# Nanobody on the Dyella polyketide cyclase: the interface, region by region

## The starting design and how it sits

The target is a polyketide cyclase from Dyella, and the sequence shown may be only one domain of it. The binder is a nanobody, a single antibody domain that reaches its target through three loops, CDR1, CDR2 and CDR3. Both chains are numbered sequentially from their first residue, so the nanobody numbers do not follow an antibody scheme.

Target sequence: MLSVSEAAELNVPADVVWKTLGDFGAADRYLDVVERCELRHHGSSVERLLHLRGGGLVHERLVQDCPHDRALRYTIVDSPLPVADYVSTLRVDALDGERCRVSWSATFDPDGAAEEQARDAVAAIYRMGFDGLRRLHAT

Starting nanobody: DVQLQASGGGSVQAGGSLRLSCVASQNISGIAVLGWYRQVPGSQRERVALIFLGMLFYAGSVEGRFTISRDNAKNSIYLQMNNLKPEDSAVYYCRAELRRVYWGQGTQVTVSS

Backbone model:
Amino acid sequence: MLSVSEAAELNVPADVVWKTLGDFGAADRYLDVVERCELRHHGSSVERLLHLRGGGLVHERLVQDCPHDRALRYTIVDSPLPVADYVSTLRVDALDGERCRVSWSATFDPDGAAEEQARDAVAAIYRMGFDGLRRLHAT
Amino acid sequence: DVQLQASGGGSVQAGGSLRLSCVASQNISGIAVLGWYRQVPGSQRERVALIFLGMLFYAGSVEGRFTISRDNAKNSIYLQMNNLKPEDSAVYYCRAELRRVYWGQGTQVTVSS
Repeated sequence: MLSVSEAAELNVPADVVWKTLGDFGAADRYLDVVERCELRHHGSSVERLLHLRGGGLVHERLVQDCPHDRALRYTIVDSPLPVADYVSTLRVDALDGERCRVSWSATFDPDGAAEEQARDAVAAIYRMGFDGLRRLHAT
Repeated sequence: DVQLQASGGGSVQAGGSLRLSCVASQNISGIAVLGWYRQVPGSQRERVALIFLGMLFYAGSVEGRFTISRDNAKNSIYLQMNNLKPEDSAVYYCRAELRRVYWGQGTQVTVSS
């Protein structure tokens, strides 16, 4: 079992960032590789389809939503990403009234990739998300 | 609708090299998911190389020996296979994922000891 943990500090209040990150259907707003994010309900499950620019589809399921703690947890149902048993946590913590820390972490196994390749890919996607959040909240 | 034409297979002695090519019927510039798979009779296809969002991935059995690449000007995907082993013998298929999955017809690689 591999793990990745990435964090970034933003000069944006936590509640402002959580309005975007806490919306499971809004991933296309901060992940530039996502052309369109489509929210789905499958029975009692909340799921999302991430339609990638240039083709490909990532299908994810929300497994825990803790808005009072500004945290959520999700899994991959199906993806080209070469990982298995992927569980991820997003969290936003206030540093003060004007700044926050976004934490994005996961556990997984490699699937058709070396361990370091799988780790680096997950970390790169998370850093892409932090860059997108900075751009989204810039004036 | 995308057509993929695989070629470059053949017979080679262990330790040799081959380069597989896969030509697409349309522009592959910007396609996020491209790969090479292989299959021996009686087994499922296994992924040996992947381009995903510009990142490159290899199965452990081929890492350091195989290199996937793309040439957008030629609408082509390549698999450079070095230091070939008898266990690399298989039919090799290219794959592209757009709105649906497209497969090449396969090209046979045979490595003799």

Every structure and every verdict on binding here is computed; nothing has been tested at the bench.

The nanobody sits across three kinds of target surface. One is a glycine-rich strand and the loop before it (G54, G55, G56, L57). Another is a loop of prolines and leucine (P80, L81, P82). The third is a patch made by the G112–A113 loop and a helix carrying Q117 and A121. Most of this surface is nonpolar or has very small side chains.

CDR2 covers the most ground. Its F52 lies against the target's L52, P80 and L81, while its F57 lies against P82, A113, Q117 and A121. Around them, the binder's L50 meets P82, L53 meets V33, M55 meets A121, and the backbone of Y58 hydrogen-bonds to Q117. In CDR1, A32 pairs backbone to backbone with G54, and V33 rests on P80. The framework residue R47 reaches the backbone of D111 with its side chain. In CDR3, E97 sits against G56, and its neighbor L98 makes only slight contact with G55 and G56.

## CDR3 on the glycine strand

The first variant carries L98Y. In the starting design, the binder's L98 only grazes the target's G55 and G56. The replacement swaps a medium-sized aliphatic side chain for a larger aromatic one with a hydroxyl group. With L98Y in place, the binder's predicted grip on the target is tightened, and this variant becomes the template. Y98 now rests against G54 and G55. A plausible reason, in this background, is that the ring offers more surface to glycines, which have no side chains of their own to fill the space.

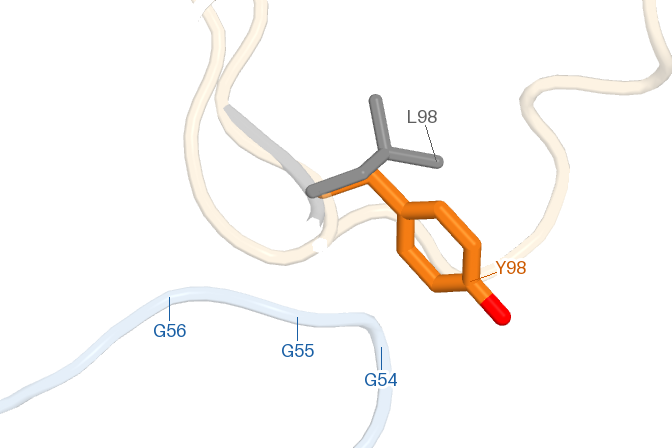
Close-up of L98Y, with the old side chain in gray, the new one in orange and the target's G54, G55 and G56 in blue. The close-ups each come from a single predicted structure, whose polar contacts are dashed; the discussion ignores those that don't recur across predictions.

## CDR2 against the helix

The next variant makes two replacements in CDR2, F57Y and A59L. F57 is the ring that lies against P82, A113, Q117 and A121 of the target, and A59 comes only lightly near G112. It is this pair whose consequences for binding are reported here: predicted binding worsens by a wide margin, and the template stays as it was. Y57 keeps all of the old ring's neighbors, and L59 pairs backbone to backbone with G112. The binder's R47 and R99 also pick up hydrogen bonds, to P80 and G55, but L50 lets go of P82 and M55 lets go of A121. Perhaps the added hydroxyl or the bulkier leucine disturbs the nonpolar packing nearby, but the variant cannot say which replacement does the harm.

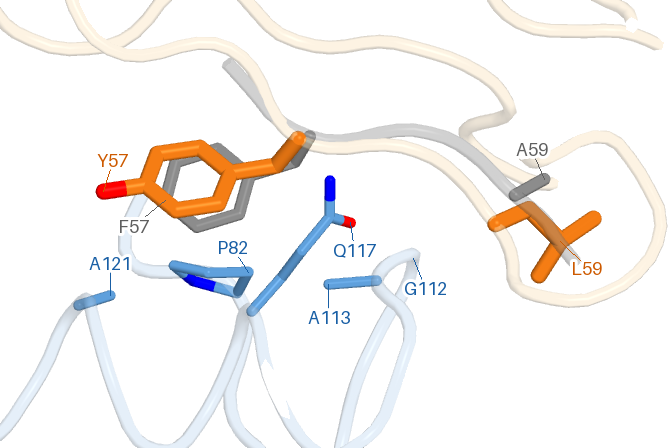
Close-up of F57Y and A59L, with the target's P82, G112, A113, Q117 and A121.

## CDR3 at E97 and Y98

E97F exchanges a negatively charged side chain for a large, nonpolar ring. In the template, the binder's E97 sits against the target's G56. Introduced into the binder, E97F gives a predicted affinity that is badly compromised, so E97 stays in the template. The model no longer places the complex with any confidence, which leaves no new contacts to interpret. One likely factor is the loss of the acidic group.

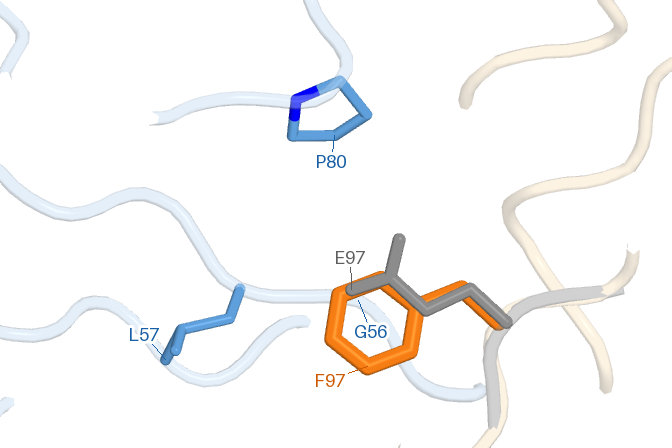
Close-up of E97F, with the target's G56, L57 and P80.

Y98H acts on the residue next door. The template's Y98 rests against G54 and G55, and histidine replaces it with a smaller, more polar ring. It seems that Y98H, when placed in the template, is strongly unfavorable to predicted binding, and Y98 is kept. Here too the model finds no reliable placement. The smaller ring may cover the glycines less well, though without a trustworthy structure this remains a guess.

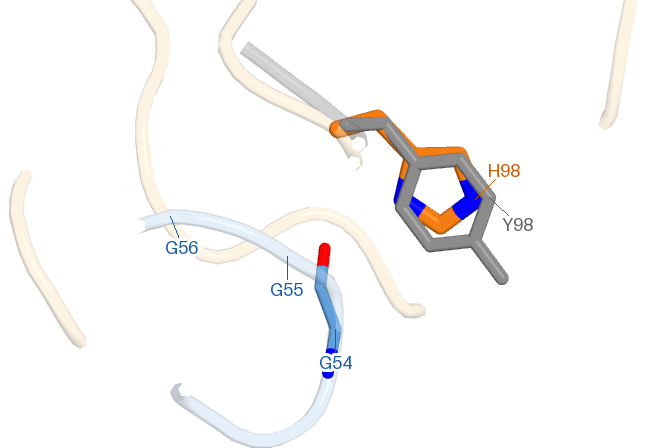
Close-up of Y98H, with the target's G54, G55 and G56.

Y98A trims the same side chain down to a single methyl group, taking away the whole ring that rests against G54 and G55. The Y98A variant binds the target worse, probably, and the template is unchanged. The predicted loss is plain, but smaller than the one for Y98H. A98 makes only passing contact with G55 and G56, which fits the loss of nonpolar surface.

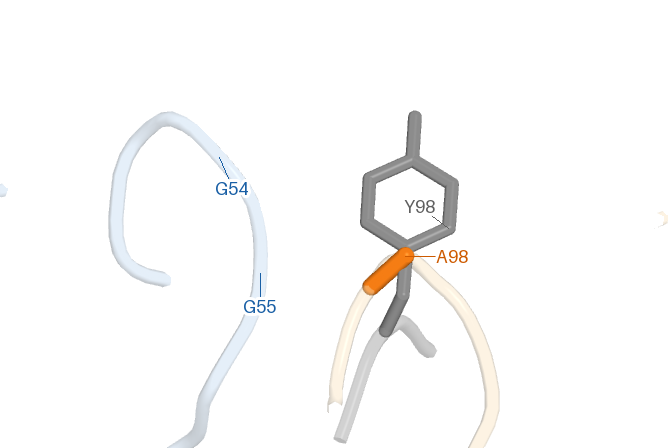
Close-up of Y98A, with the target's G54 and G55.

## CDR2 and CDR3 changed together

The next variant combines F52T in CDR2 with E97A in CDR3. F52 is the ring lying against the target's L52, P80 and L81, and E97 is the acidic residue beside G56. Both replacements are smaller, and alanine is also uncharged. By prediction, the binder's grip on the target is greatly loosened, and neither replacement is kept. No dependable placement survives at either position. Losing a large nonpolar ring and losing an acidic group could each contribute, and this variant does not separate them.

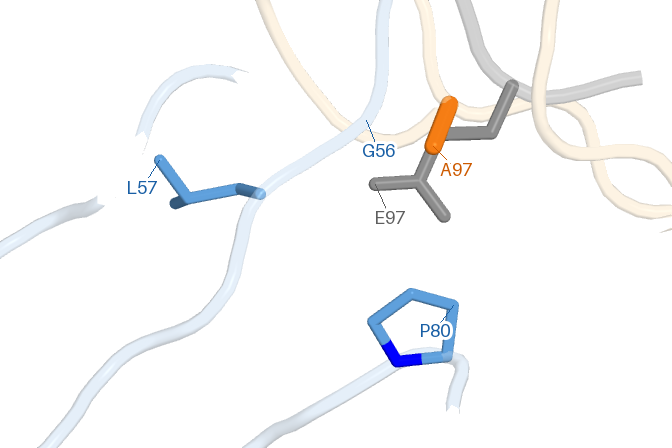
Close-up of E97A, with the target's G56, L57 and P80.

## CDR1 and the tip of CDR3

I31V and R99S come together in the next variant. I31, in CDR1, makes slight contact with the target's G54, and valine shortens it by one carbon. R99, in CDR3, lightly touches G55 and G56, and serine replaces its long, positively charged side chain with a short, polar one. It is this pair whose effect is in question, and predicted binding improves, so both replacements enter the template. V31 still only grazes G54, S99 has no lasting contact with the target, and Y98 no longer rests against G54. The contacts do not explain the gain, and the two replacements cannot be credited separately.

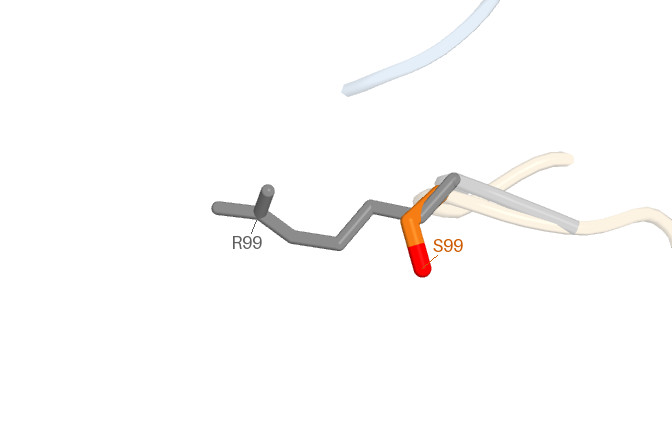
Close-up of R99S, where no target residue is close enough to be drawn.

Another pair follows, G30P in CDR1 and Y98G in CDR3. G30 lies close to the target's R53 and G54 without holding firmly to either, and Y98 now pairs backbone to backbone with G56. Introduced into the binder, the pair gives a predicted affinity that is severely compromised, and the template keeps G30 and Y98. The model offers no confident placement. Proline is rigid and glycine is unusually flexible, so either could upset its loop, but the cause stays open.

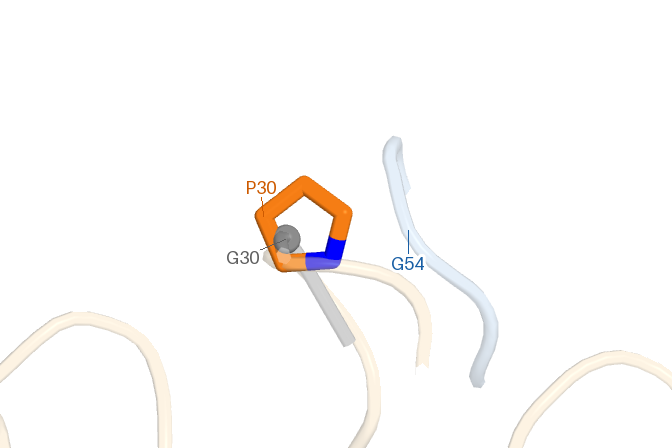
Close-up of G30P laid onto the earlier design's pose, with the target's G54.

Y98L puts leucine, the residue of the starting design, back at position 98, this time beside V31 and S99. The tyrosine it replaces pairs through its backbone with the target's G56. It seems that Y98L, when placed in the template, is favorable to predicted binding, and L98 is carried forward. The new leucine makes only slight contact with G55 and G56, so the contacts do not account for the improvement. What they do show is that the preference at position 98 depends on its surroundings, since tyrosine was preferred there before V31 and S99 arrived.

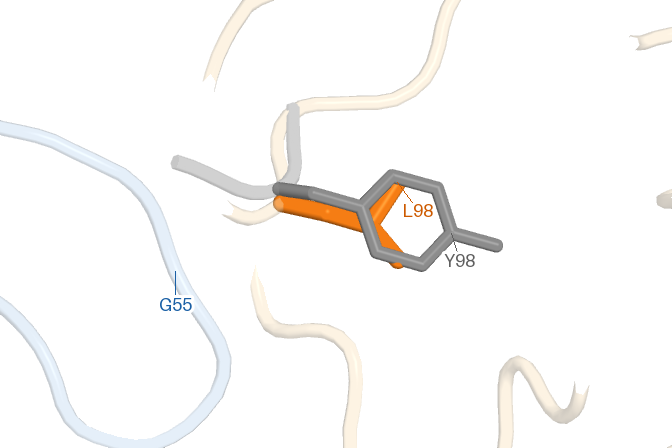
Close-up of Y98L, with the target's G55.

## The nonpolar face of CDR2

F52M returns to the ring that lies against the target's L52, P80 and L81, replacing it with a flexible, still nonpolar side chain. The F52M variant binds the target far worse, probably, and F52 is retained. M52 keeps P80 and L81 but loses L52. Elsewhere, A32 packs against G54 and R47 reaches the backbone of P80, while L50 loses P82 and Y58 loses its hydrogen bond to Q117. Methionine is nonpolar too, so the missing piece may be the aromatic ring itself.

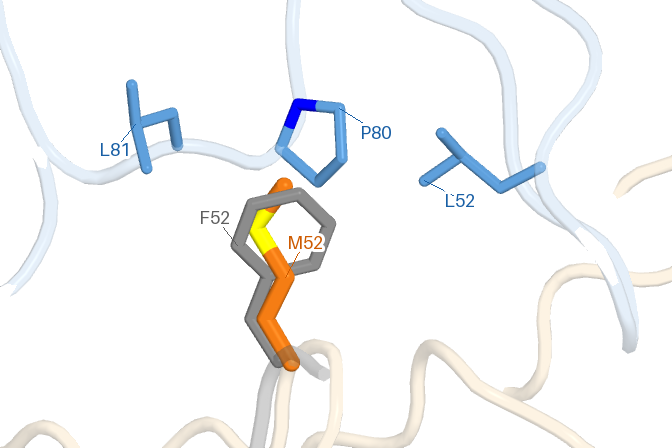
Close-up of F52M, with the target's L52, P80 and L81.

V33I and F57D are made together. V33, in CDR1, rests on the target's P80, and isoleucine enlarges it slightly. F57 lies against P82, A113, Q117 and A121, and aspartate puts a negative charge where that ring was. By prediction, the binder's hold on the target is drastically weakened, and both original residues stay. The placement is no longer reliable. A charge set against a largely nonpolar patch is the likelier culprit, but V33I was not tried alone.

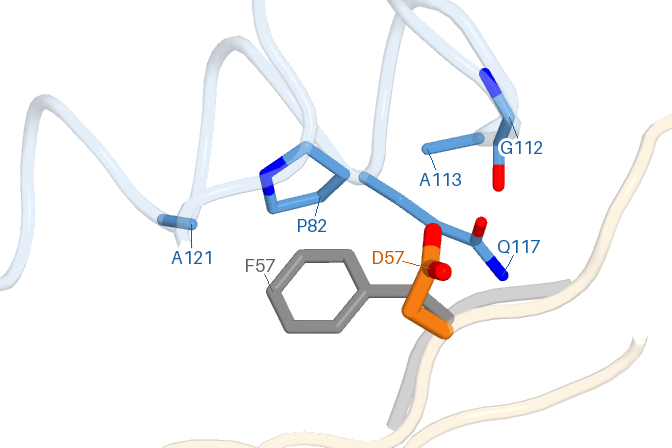
Close-up of F57D laid onto the earlier design's pose, with the target's P82, G112, A113, Q117 and A121.

L53F changes the leucine that meets the target's V33, putting a bulkier, flat ring in its place. The consequence of L53F is that predicted binding worsens sharply, and L53 stays in the template. No trustworthy contacts remain to be read. A rigid ring may suit this spot less well than a branched, flexible leucine.

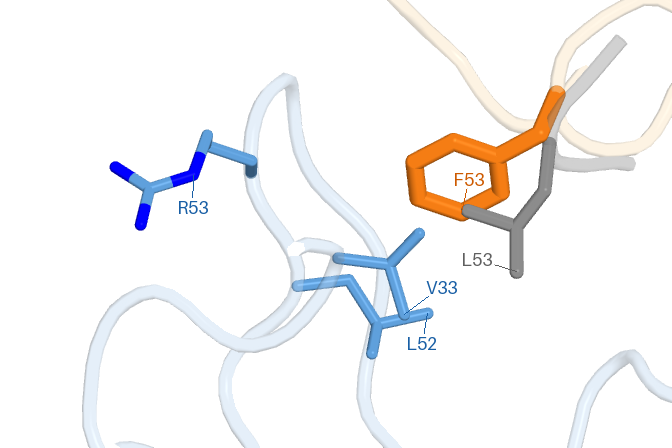
Close-up of L53F, with the target's V33, L52 and R53.

L53H tests the same position with a polar ring and is joined by L98I in CDR3, a change of shape between two nonpolar side chains. The template's L53 meets V33, and its L98 lightly touches G55 and G56. Introduced together, they give a predicted affinity that is heavily compromised, and neither is adopted. Yet H53 touches both V33 and L52, and its side chain hydrogen-bonds to the backbones of the target's R53 and G55. E97 also gains a hydrogen bond to the backbone of L57, A32 packs against G54, and R47 reaches the backbone of P80. Against that, L50 loses P82 and Y58 loses Q117, while I98 touches the strand as lightly as L98 did. New polar contacts may not repay the disturbed CDR2 packing, though the share due to L98I is unknown.

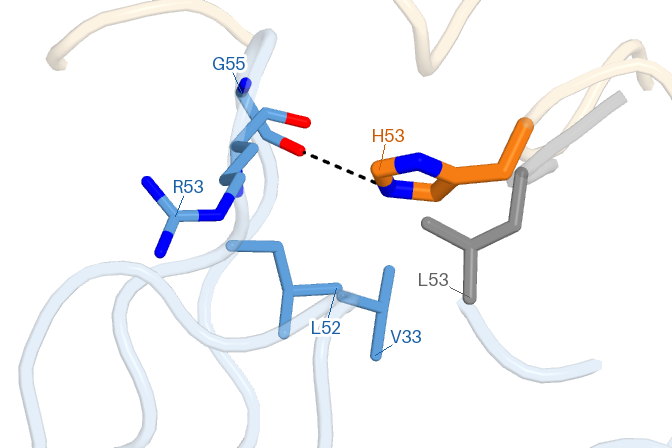
Close-up of L53H, with the target's V33, L52, R53 and G55.

M55I replaces the long, flexible side chain that rests on the target's A121 with a shorter, branched one. It seems that M55I, when placed in the template, is strongly unfavorable to predicted binding, and M55 stays. I55 still rests on A121, so the listed contacts do not explain the drop. The difference in shape is one possibility.

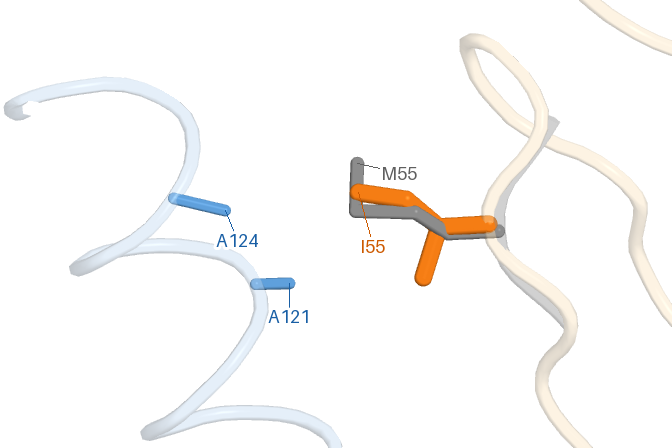
Close-up of M55I, with the target's A121 and A124.

## E97 beside G56

E97V puts a small, nonpolar side chain where the template's glutamate sits against the target's G56. The E97V variant binds the target much worse, probably, and E97 is kept. V97 makes only light contact with G54, G55 and G56. Phenylalanine, alanine and valine have now all coincided with large predicted losses here, and what they share is the absence of the acidic group.

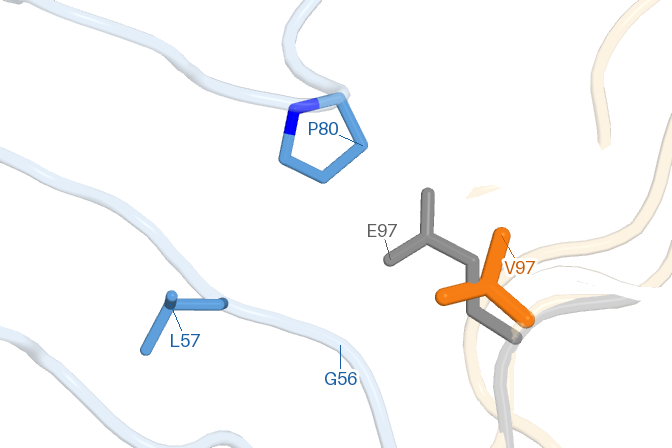
Close-up of E97V, with the target's G56, L57 and P80.

## The final design

The overall best is the template that emerged with Y98L. It differs from the starting nanobody only by I31V and R99S, since position 98 has returned to leucine, and it is predicted to bind far better than the start. Its main contacts are the same as those of the starting design, so they do not reveal where the gain comes from.

Final nanobody: DVQLQASGGGSVQAGGSLRLSCVASQNISGVAVLGWYRQVPGSQRERVALIFLGMLFYAGSVEGRFTISRDNAKNSIYLQMNNLKPEDSAVYYCRAELSRVYWGQGTQVTVSS

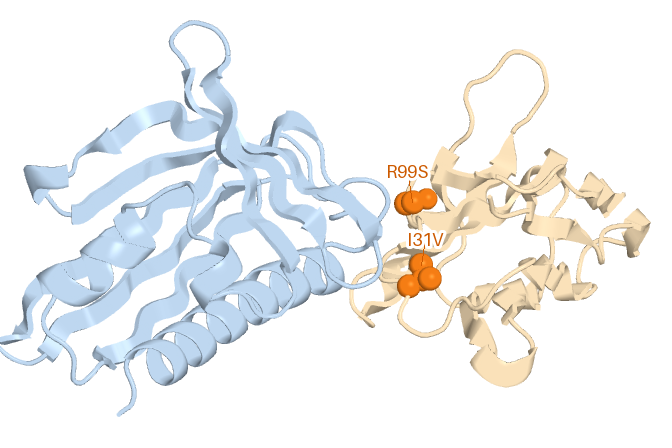
The whole final complex, with the target in pale blue, the binder in pale orange and the side chains that differ from the start as orange spheres.

## What this target wants from a binder

The predictions favor a nonpolar, closely fitted CDR2. At position 52 they favor an aromatic ring against L52, P80 and L81 of the target, as methionine alone is predicted to be much worse and threonine fails alongside E97A. At position 57 they favor phenylalanine against P82, A113, Q117 and A121. Tyrosine and aspartate both do badly there, though each was tried with a second replacement. Leucine at 53 and methionine at 55 also look hard to replace, even with side chains that keep or add contacts.

In CDR3, the predictions favor keeping the acidic E97 beside G56 and avoiding nonpolar substitutes. Position 98 is less settled: leucine is preferred when V31 and S99 are present, tyrosine when I31 and R99 are, and histidine and alanine do worse than tyrosine in that second setting. At 31 and 99, valine and serine are favored as a pair, with their separate effects unknown. Proline at 30 and isoleucine at 33 appear only in failing pairs, so the case against them is weak.

The broader lesson is to protect the packing that already works. Here, added hydrogen bonds often accompany poorer predictions, and the best design improves without any new main contact.